# A nanobody against an AAA-ATPase-like protein from Thermotogae

The starting design was a 121-residue nanobody, modelled with CDR3 lying along the helices of its target, an AAA-ATPase-like domain-containing protein from Thermotogae, and CDR2 reaching the neighbouring loops. All structures and changes in binding described here were computed, and none was measured.

Target: MKKLPIGVQDYKEIIEENYIYVDKTKYIFNLIDSGKFYFLSRPRRFGKSLTVSTLYYLFKGEKELFKGTYIYDKWEFKEYPVIKLDMSDNTLTTYDEFIDSLDERIGELYREYDISPIKNNLPTKFGHLITELSKKYKEKTVILIDEYESPILEHINNKEKAEEFRAFLREFYKKVKTKDEYIKKENNKCNTV

Starting nanobody: QVQLVESGGGSVQAGGSLRLSCAASGVISGIDIMGWFRQAPGKQREFVAAILLETGRTYYADSVKGRFTITRDNAKNTMYLQMDSLKPEDTAVYYCNAISLFGESDDGFYWGQGTQVTVSS

A model of the two together, with the target as the first chain:
């Protein structure tokens, strides 16, 4: 008997640990085809994280995880380098703590892909990572940013703090536009910064 | 720039309803979030509700959850705040707000002039 996926948000865990999975891969396929998958925020808590996780394994080329799903025979499952960021991880933190946390995550990606890091501000490090991943793997880089609005909305009642987060995020997300030639795009336009 | 015009404010008795509107005009293509703030006399301006324009995801302050509903009409570039079960503590000037997350402007926060809501006991 399959288990209910209570508190489980990882697609691979759901499939491998025999949890109940309602096949959302038709929705996923349509999302990719429409070109609106680069920055995710959704009204349903459970479906949001699972959607990003599903996209991650899709672009990592883990085809066997999708056996028996709608998308299995409709997608090539080509492997790409993937940058996956969850901007909600430190929801009640100071600006400095948020920056440190994001810097740690970028550092993890440098190590995961064996890329030599640079010493610079975070937007520059993010842009460097996008470029170097594409060069190393000879593929466009896939970028998945979950909860992209959260750092601003968590601080919305403090205008000065909200402006501080917005100013940083504008420069950080701008790299998606300025590194466009290194970023994987399907038949659809990338959401710009 | 973006111009925001609120309407629909007024006076109502406790338990009543009002619907606020915010019409956006100007360079609206760079706006990512629209929402409502309010300011009661002698208090700081506080968040009420927001909606992400791309996805329709909504956010509410705890004090209004279950009573207020934010929606928008894409065709008219208009955002609405349906306010039900109003209480005297909801009395405030309500401000429409727009936020640009990805725009190139240095100032990504835009405000309307405000509309008065008065709830009498």
């Amino acid at each position: 008997m399959k288990k209910l996926p209570i508190g489980v948000q990882d697609y691979k865990e759901i499939i491998e640990e025999n949890y109940i999975y309602v096949d959302k891969t038709k929705y996923i396929f349509n999302l990719i085809d429409s070109g609106k998958f680069y920055f995710l925020s959704r009204p349903r808590r459970f479906g949001k994280s699972l959607t990003v996780s599903t996209l991650y394994y899709l672009f990592k080329g883990e085809k066997e995880l999708f056996k028996g799903t709608y998308i299995y025979d409709k997608w090539e499952f080509k492997e790409y380098p993937v940058i996956k960021l969850d901007m909600s991880d430190n929801t009640l933190t100071t600006y400095d703590e948020f920056i440190d946390s994001l810097d740690e995550r970028i550092g993890e990606l440098y190590r995961e892909y064996d890329i030599s890091p640079i010493k610079n501000n975070l937007p520059t490090k993010f842009g460097h990572l996008i470029t170097e991943l594409s060069k190393k793997y000879k593929e466009k880089t896939v970028i998945l940013i979950d909860e992209y609005e959260s750092p601003i909305l968590e601080h919305i009642n403090n205008k000065e703090k909200a402006e501080e987060f917005r100013a940083f995020l504008r420069e950080f997300y701008k790299k998606v536009k300025t590194k466009d030639e290194y970023i994987k795009k399907e038949n659809n336009k990338c959401n710009t910064v | 720039q973006v111009q925001l015009v609120e309407s629909g404010g007024g006076s109502v008795q406790a338990g009543g309803s009002l619907r606020l509107s915010c019409a956006a005009s100007g360079v609206i293509s760079g706006i990512d979030i629209m929402g409502w703030f309010r300011q009661a006399p002698g208090k700081q301006r506080e968040f009420v509700a927001a909606i992400l324009l791309e996805t329709g995801r909504t956010y509410y302050a705890d004090s209004v959850k279950g009573r207020f509903t934010i929606t928008r009409d894409n065709a008219k570039n208009t955002m609405y705040l349906q306010m039900d079960s109003l209480k005297p503590e909801d009395t405030a000037v309500y401000y429409c707000n727009a936020i640009s997350l990805f725009g190139e402007s240095d100032d990504g926060f835009y405000w309307g002039q405000g509309t008065q809501v008065t709830v009498s006991s």

Numbering runs sequentially along each chain, not by an antibody scheme. The binder's Leu101 and Phe102 sat in a hydrophobic patch around target Tyr148, and the following stretch of CDR3 hydrogen-bonded to target Arg166 and Arg170. Binder Arg57 paired with target Glu147 and Glu149, while framework phenylalanines leaned on target Ile156. Each variant was made from, and compared with, the best design so far, called the working design.

## CDR3 along the helices

The first variant combined Ile33Val, Leu101Phe and Phe109Tyr. On the target, Ile33 had touched Leu153; Leu101 had met Tyr148, Glu149 and Ile152; and Phe109 had covered Ala162, Glu163 and Arg166. The set was predicted to weaken binding and was dropped. The binder could not be placed reliably, so crowding by the larger residue at 101 was only a possibility.

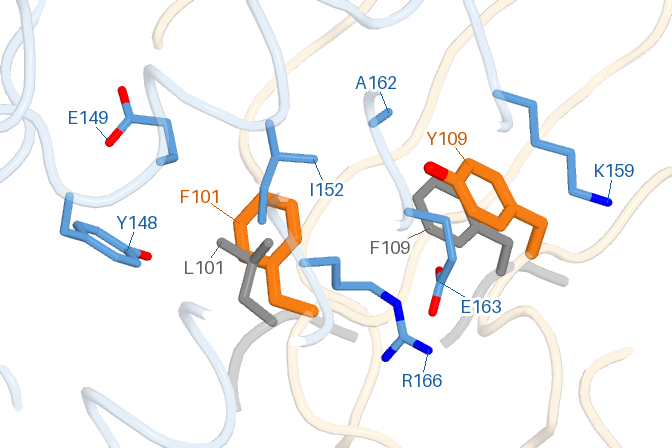
Leu101Phe and Phe109Tyr near target Tyr148, Ile152, Glu163 and Arg166, with old side chains gray, new ones orange and target residues blue. Only one of the repeated predictions is pictured each time, with dashes for its possible hydrogen bonds; only those that persist from model to model count as bonds in the text.

Gly103Asn and Gly108Arg replaced glycines that grazed target Arg166, with Gly103 also brushing Arg170. Together they were predicted to diminish binding greatly. No dependable structure emerged, though an arginine beside the target's Arg166 might have been repelled.

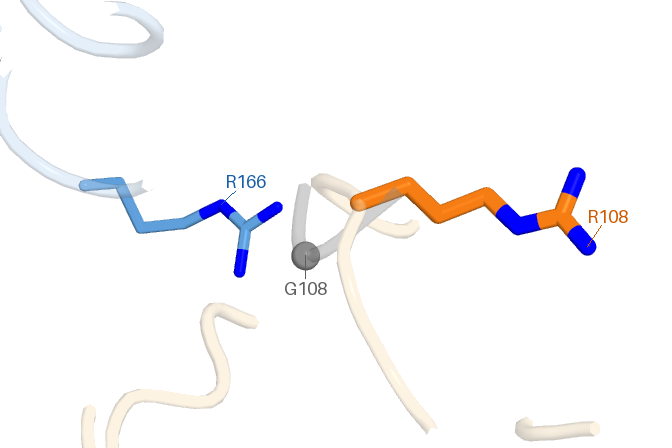
Gly108Arg beside target Arg166.

## CDR2 and the acidic patch

Arg57Asn came with Phe109Thr. Besides its salt bridges, Arg57 had hydrogen-bonded to target Ser41 and the Arg42 backbone, while Phe109 lay against the helix bearing Ala162. Binding was predicted to weaken, and the binder's position became uncertain. Losing either the positive charge or the broad ring could have been responsible.

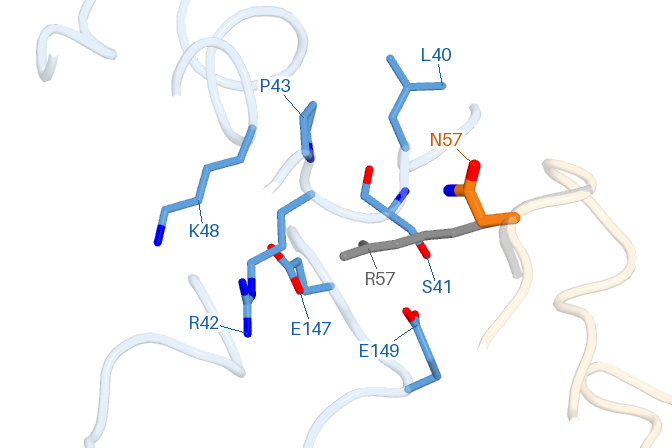
Arg57Asn near target Ser41, Arg42, Glu147 and Glu149.

Arg57Gln, Tyr59Met and Glu104Asp again changed the arginine, along with a tyrosine that hydrogen-bonded to target Glu149 and a glutamate whose backbone bonded to target Arg170. This variant was predicted to diminish binding. The nanobody shifted, leaving Gln57 against target Phe39 and Met59 against Glu149, while binder Phe47 lost target Ile156 and Asn157. Asp104 formed a salt bridge with Arg170, apparently too little to offset the losses around the acidic patch.

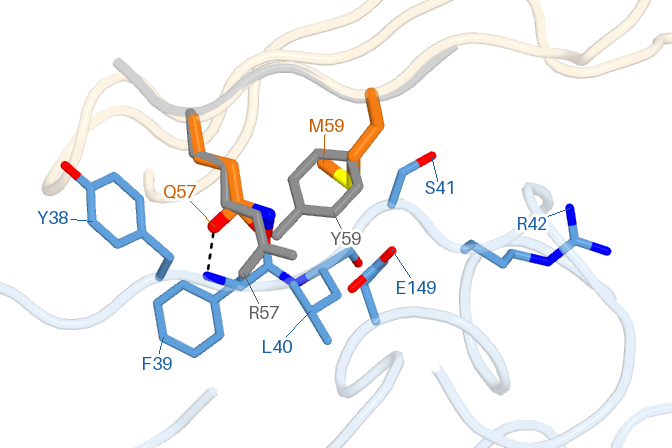
Arg57Gln and Tyr59Met near target Phe39, Ser41 and Glu149, with the old binder laid onto the new pose.

Arg57Glu reversed the charge facing target Glu147 and Glu149. It was joined by Ser100Gln and Glu104Tyr, at residues whose backbones bonded to target Arg166 and Arg170, respectively. The combination was predicted to weaken binding severely. The model gave no trustworthy arrangement, but repulsion among the glutamates was a plausible cause.

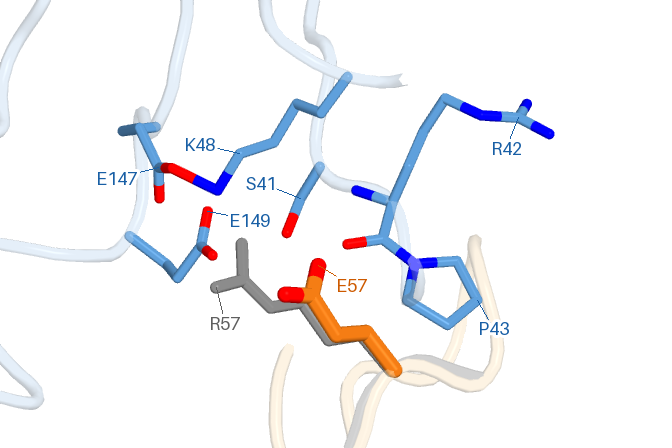
Arg57Glu near target Glu147 and Glu149, with the variant laid onto the earlier design's pose.

Tyr59Gln and Leu101Val shortened a residue touching target Glu149 and Leu153 and another in the Tyr148 patch. The pair was predicted to boost binding and became the working design. Gln59 hydrogen-bonded to the backbone of Leu153. Val101 kept Tyr148 and Ile152 and exchanged Glu149 for target Tyr173, while binder Asp32 gained a hydrogen bond to Tyr148. The compact valine may have seated better among nonpolar groups, although neither edit was tested alone.

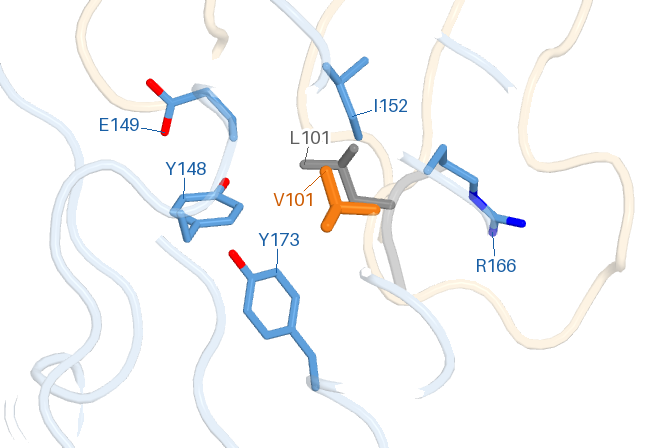
Leu101Val among target Tyr148, Ile152 and Tyr173.

## The Arg166 helix and the neighbouring face

Leu52Val, Gly103Leu and Gly108Leu were tried together. Leu52 had rested on target Glu149 and Leu153, the Gly103 backbone now bonded to target Arg166 and Arg170, and Gly108 skimmed Arg166. The edits were predicted to diminish binding sharply. Leu108 reached target Glu163 and Arg166, but Val52 lost Leu153 and Leu103 held no lasting contact. The lost backbone bonds and thinner hydrophobic contact probably outweighed the gain.

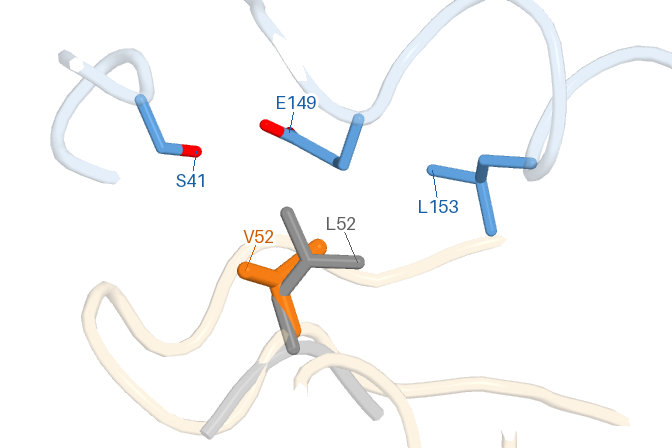
Leu52Val near target Glu149 and Leu153.

Ser105Ala and Gly108Ala altered a serine whose backbone bonded to target Arg166 and the glycine that skimmed it. This pair was predicted to weaken binding. Ala108 settled against the arginine, but Ala105 made only glancing contacts, and binder Gln59 lost its hydrogen bond. The serine may have helped hold this stretch of loop in place.

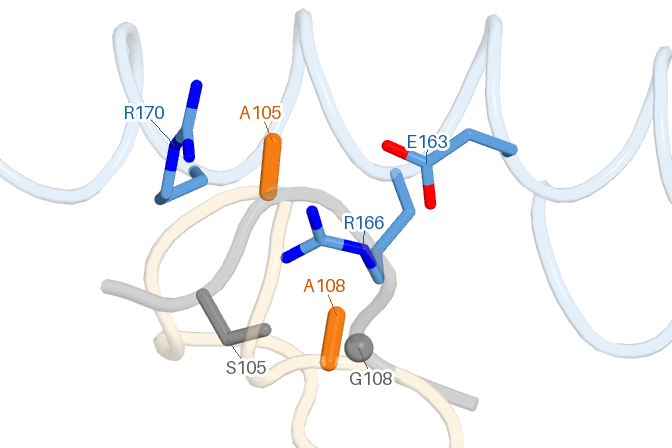
Ser105Ala and Gly108Ala near target Glu163, Arg166 and Arg170, with the old binder laid onto the new pose.

Asp32Phe removed the side chain bonded to target Tyr148, while Phe109Tyr added a hydroxyl to the ring over target Ala162, Glu163 and Arg166. The variant was predicted to diminish binding steeply. With no credible placement of the binder, the contacts could not show which edit was responsible.

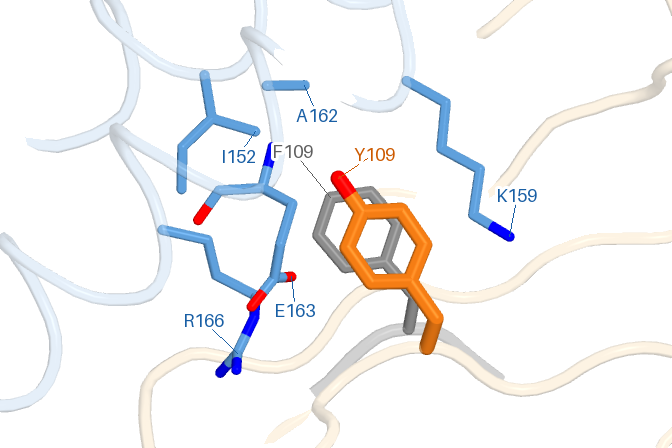
Phe109Tyr near target Ala162, Glu163 and Arg166.

Asp32Ser changed the same partner of target Tyr148, and Gly103Glu changed the glycine bonded to target Arg166 and Arg170. Predicted binding was essentially unchanged, and the working design was kept. Ser32 only brushed Tyr148, and Glu103 retained the backbone bond to Arg166 alone. New contacts from binder Ile33 to target Ile152 and from binder Thr55 to target Arg42 may have balanced the losses.

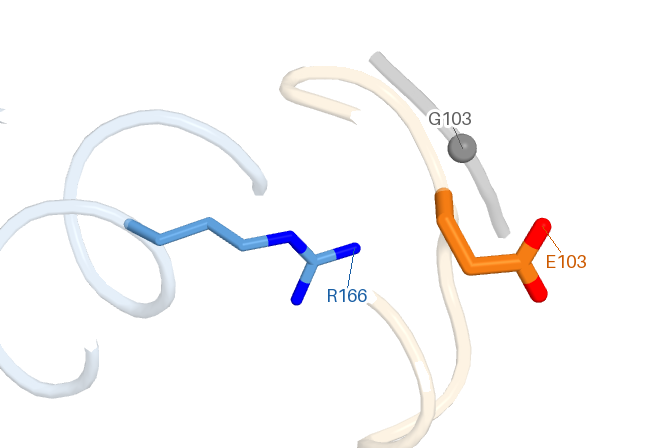
Gly103Glu beside target Arg166.

Leu52Arg and Gln59Tyr replaced residues that both touched target Leu153, the leucine also meeting Glu149 and the glutamine bonding to the Leu153 backbone. Binding was predicted to weaken greatly. Arg52 nevertheless formed salt bridges with target Glu147 and Glu149 and a hydrogen bond to Ser150. However, binder Arg57 lost Glu149, and Tyr59 lacked the backbone bond. The arginines may have competed for one acidic patch, though the contacts did not fully explain so large a decline.

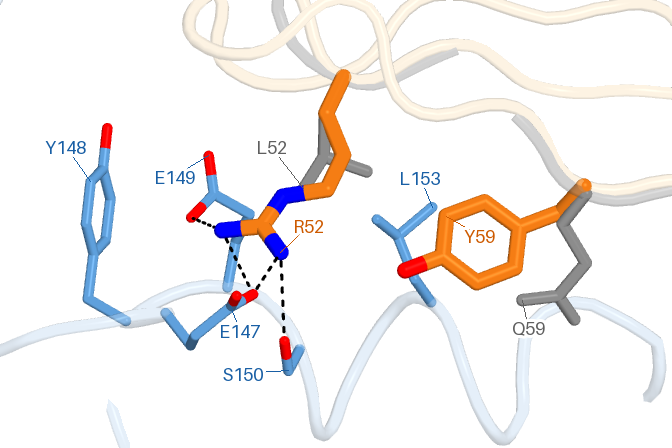
Leu52Arg and Gln59Tyr near target Glu147, Glu149 and Leu153, with the old binder laid onto the new pose.

Ser100Glu, Val101Glu and Phe109His changed the residues that, respectively, bonded to target Arg166, filled the Tyr148 patch and covered Ala162. They were predicted to diminish binding drastically. The complex could not be modelled with confidence, but burying a carboxylate beside target Ile152 and Tyr173 would probably have been costly.

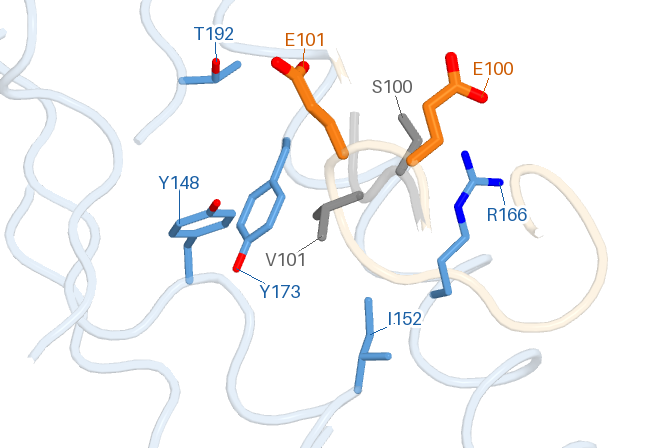
Val101Glu and Ser100Glu near target Tyr148, Ile152, Arg166 and Tyr173, with the variant laid onto the earlier design's pose.

Gly103Ser, Gly108Ala and Phe109Trp enlarged residues that all bordered target Arg166, with Phe109 also covering Ala162 and Glu163. The trio was predicted to strengthen binding and was carried forward. Ser103 preserved the backbone bonds to Arg166 and Arg170, and Ala108 rested on Arg166. Trp109 extended to target Lys159 and hydrogen-bonded to Glu163, while binder Glu104 gained a salt bridge with Arg170. The indole's broad face and NH donor plausibly suited this helix. Ala108 had also appeared in a rejected variant, so its own contribution remained unclear.

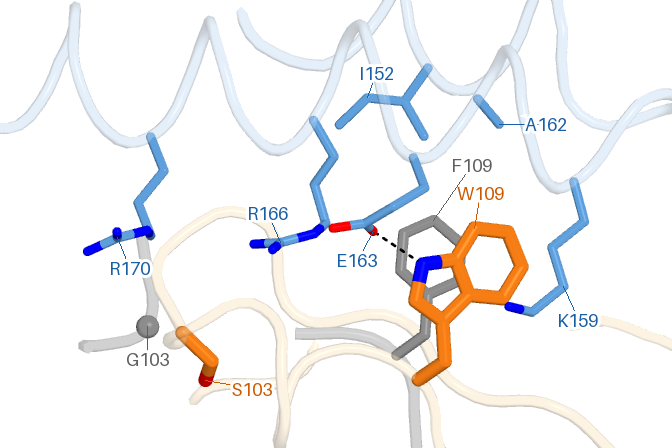
Phe109Trp and Gly103Ser near target Lys159, Glu163, Arg166 and Arg170.

## The rim at target Ser41 and Tyr148

Asp32Asn neutralized the residue bonded to target Tyr148, and Thr55Ser removed a methyl group from the residue touching target Ser41. These edits were predicted to boost binding and entered the working design. Asn32 kept the hydrogen bond, while Ser55 reached target Arg42 and Pro43 and bonded to the Arg42 backbone. Binder Glu54 gained contact with Ser41 and a hydrogen bond to Tyr148, and binder Phe102 met target Phe39. The smaller serine may have let CDR2 approach more closely.

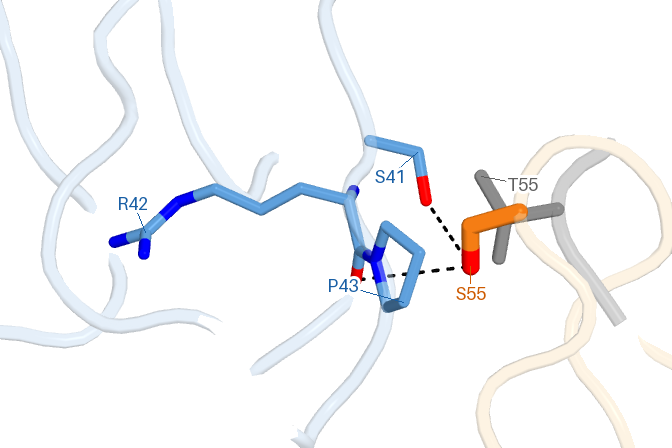
Thr55Ser beside target Ser41, Arg42 and Pro43.

Glu54Ile and Ser105Asp followed. Glu54 had bonded to target Tyr148 despite lying near the like-charged Glu149, and Ser105 had come to bond with target Glu163 and Arg166. The pair was predicted to weaken binding and was set aside. Ile54 merely grazed Tyr148, as Asp105 did Arg166. The lost hydrogen bonds probably mattered more than any relief of repulsion at 54.

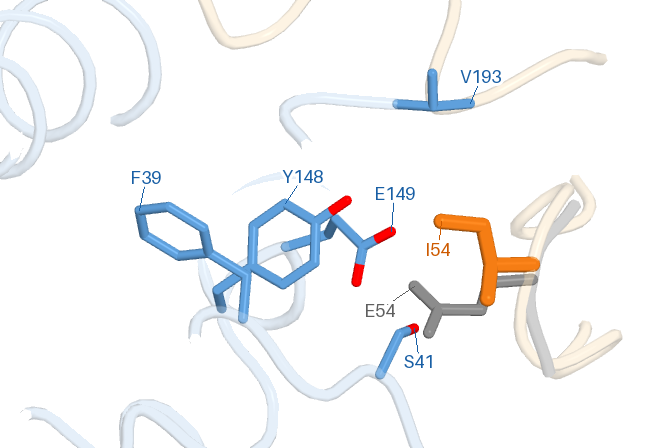
Glu54Ile near target Ser41, Tyr148 and Glu149.

## The interface as a whole

The best design carried Asp32Asn, Thr55Ser, Tyr59Gln, Leu101Val, Gly103Ser, Gly108Ala and Phe109Trp. It was predicted to bind far more strongly than the starting nanobody, with a confidently modelled interface.

Final nanobody: QVQLVESGGGSVQAGGSLRLSCAASGVISGINIMGWFRQAPGKQREFVAAILLESGRTQYADSVKGRFTITRDNAKNTMYLQMDSLKPEDTAVYYCNAISVFSESDDAWYWGQGTQVTVSS

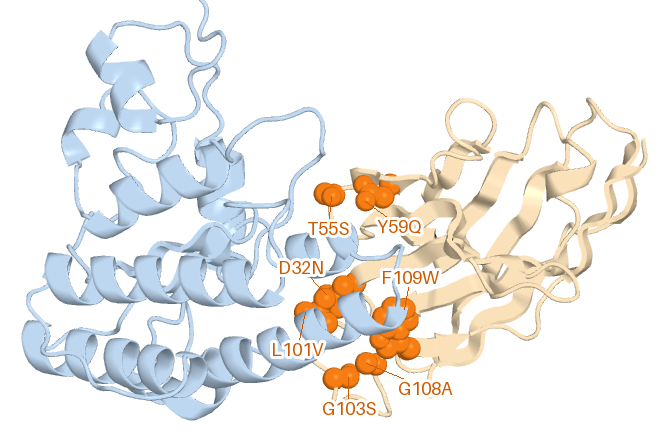
The whole final complex, with the target pale blue, the binder pale orange and side chains that differ from the start as orange spheres.

Because edits came in groups, the preferences at single positions remained inferences. The predictions favored compact, nonpolar Val101 beside aromatic Phe102 in the target patch formed by Phe39, Tyr148, Ile152 and Tyr173. Along target Arg166 and Arg170, they favored backbone hydrogen bonds from CDR3, serines at 103 and 105, acidic Glu104 and a small residue at 108. Trp109 suited the surface from target Lys159 to Glu163.

Across the rest of the binder, they favored Leu52 and Gln59 against target Leu153, hydrogen-bonding Asn32 and Glu54 at Tyr148, and small Ser55 at the Arg42 backbone. Arg57 was retained throughout, ending paired with target Glu147 and Glu154. The predictions disfavored variants that removed this positive charge, added another at 52, put an aromatic ring or an acid at 101, replaced Ser105 with alanine or aspartate, or placed bulky side chains at 108.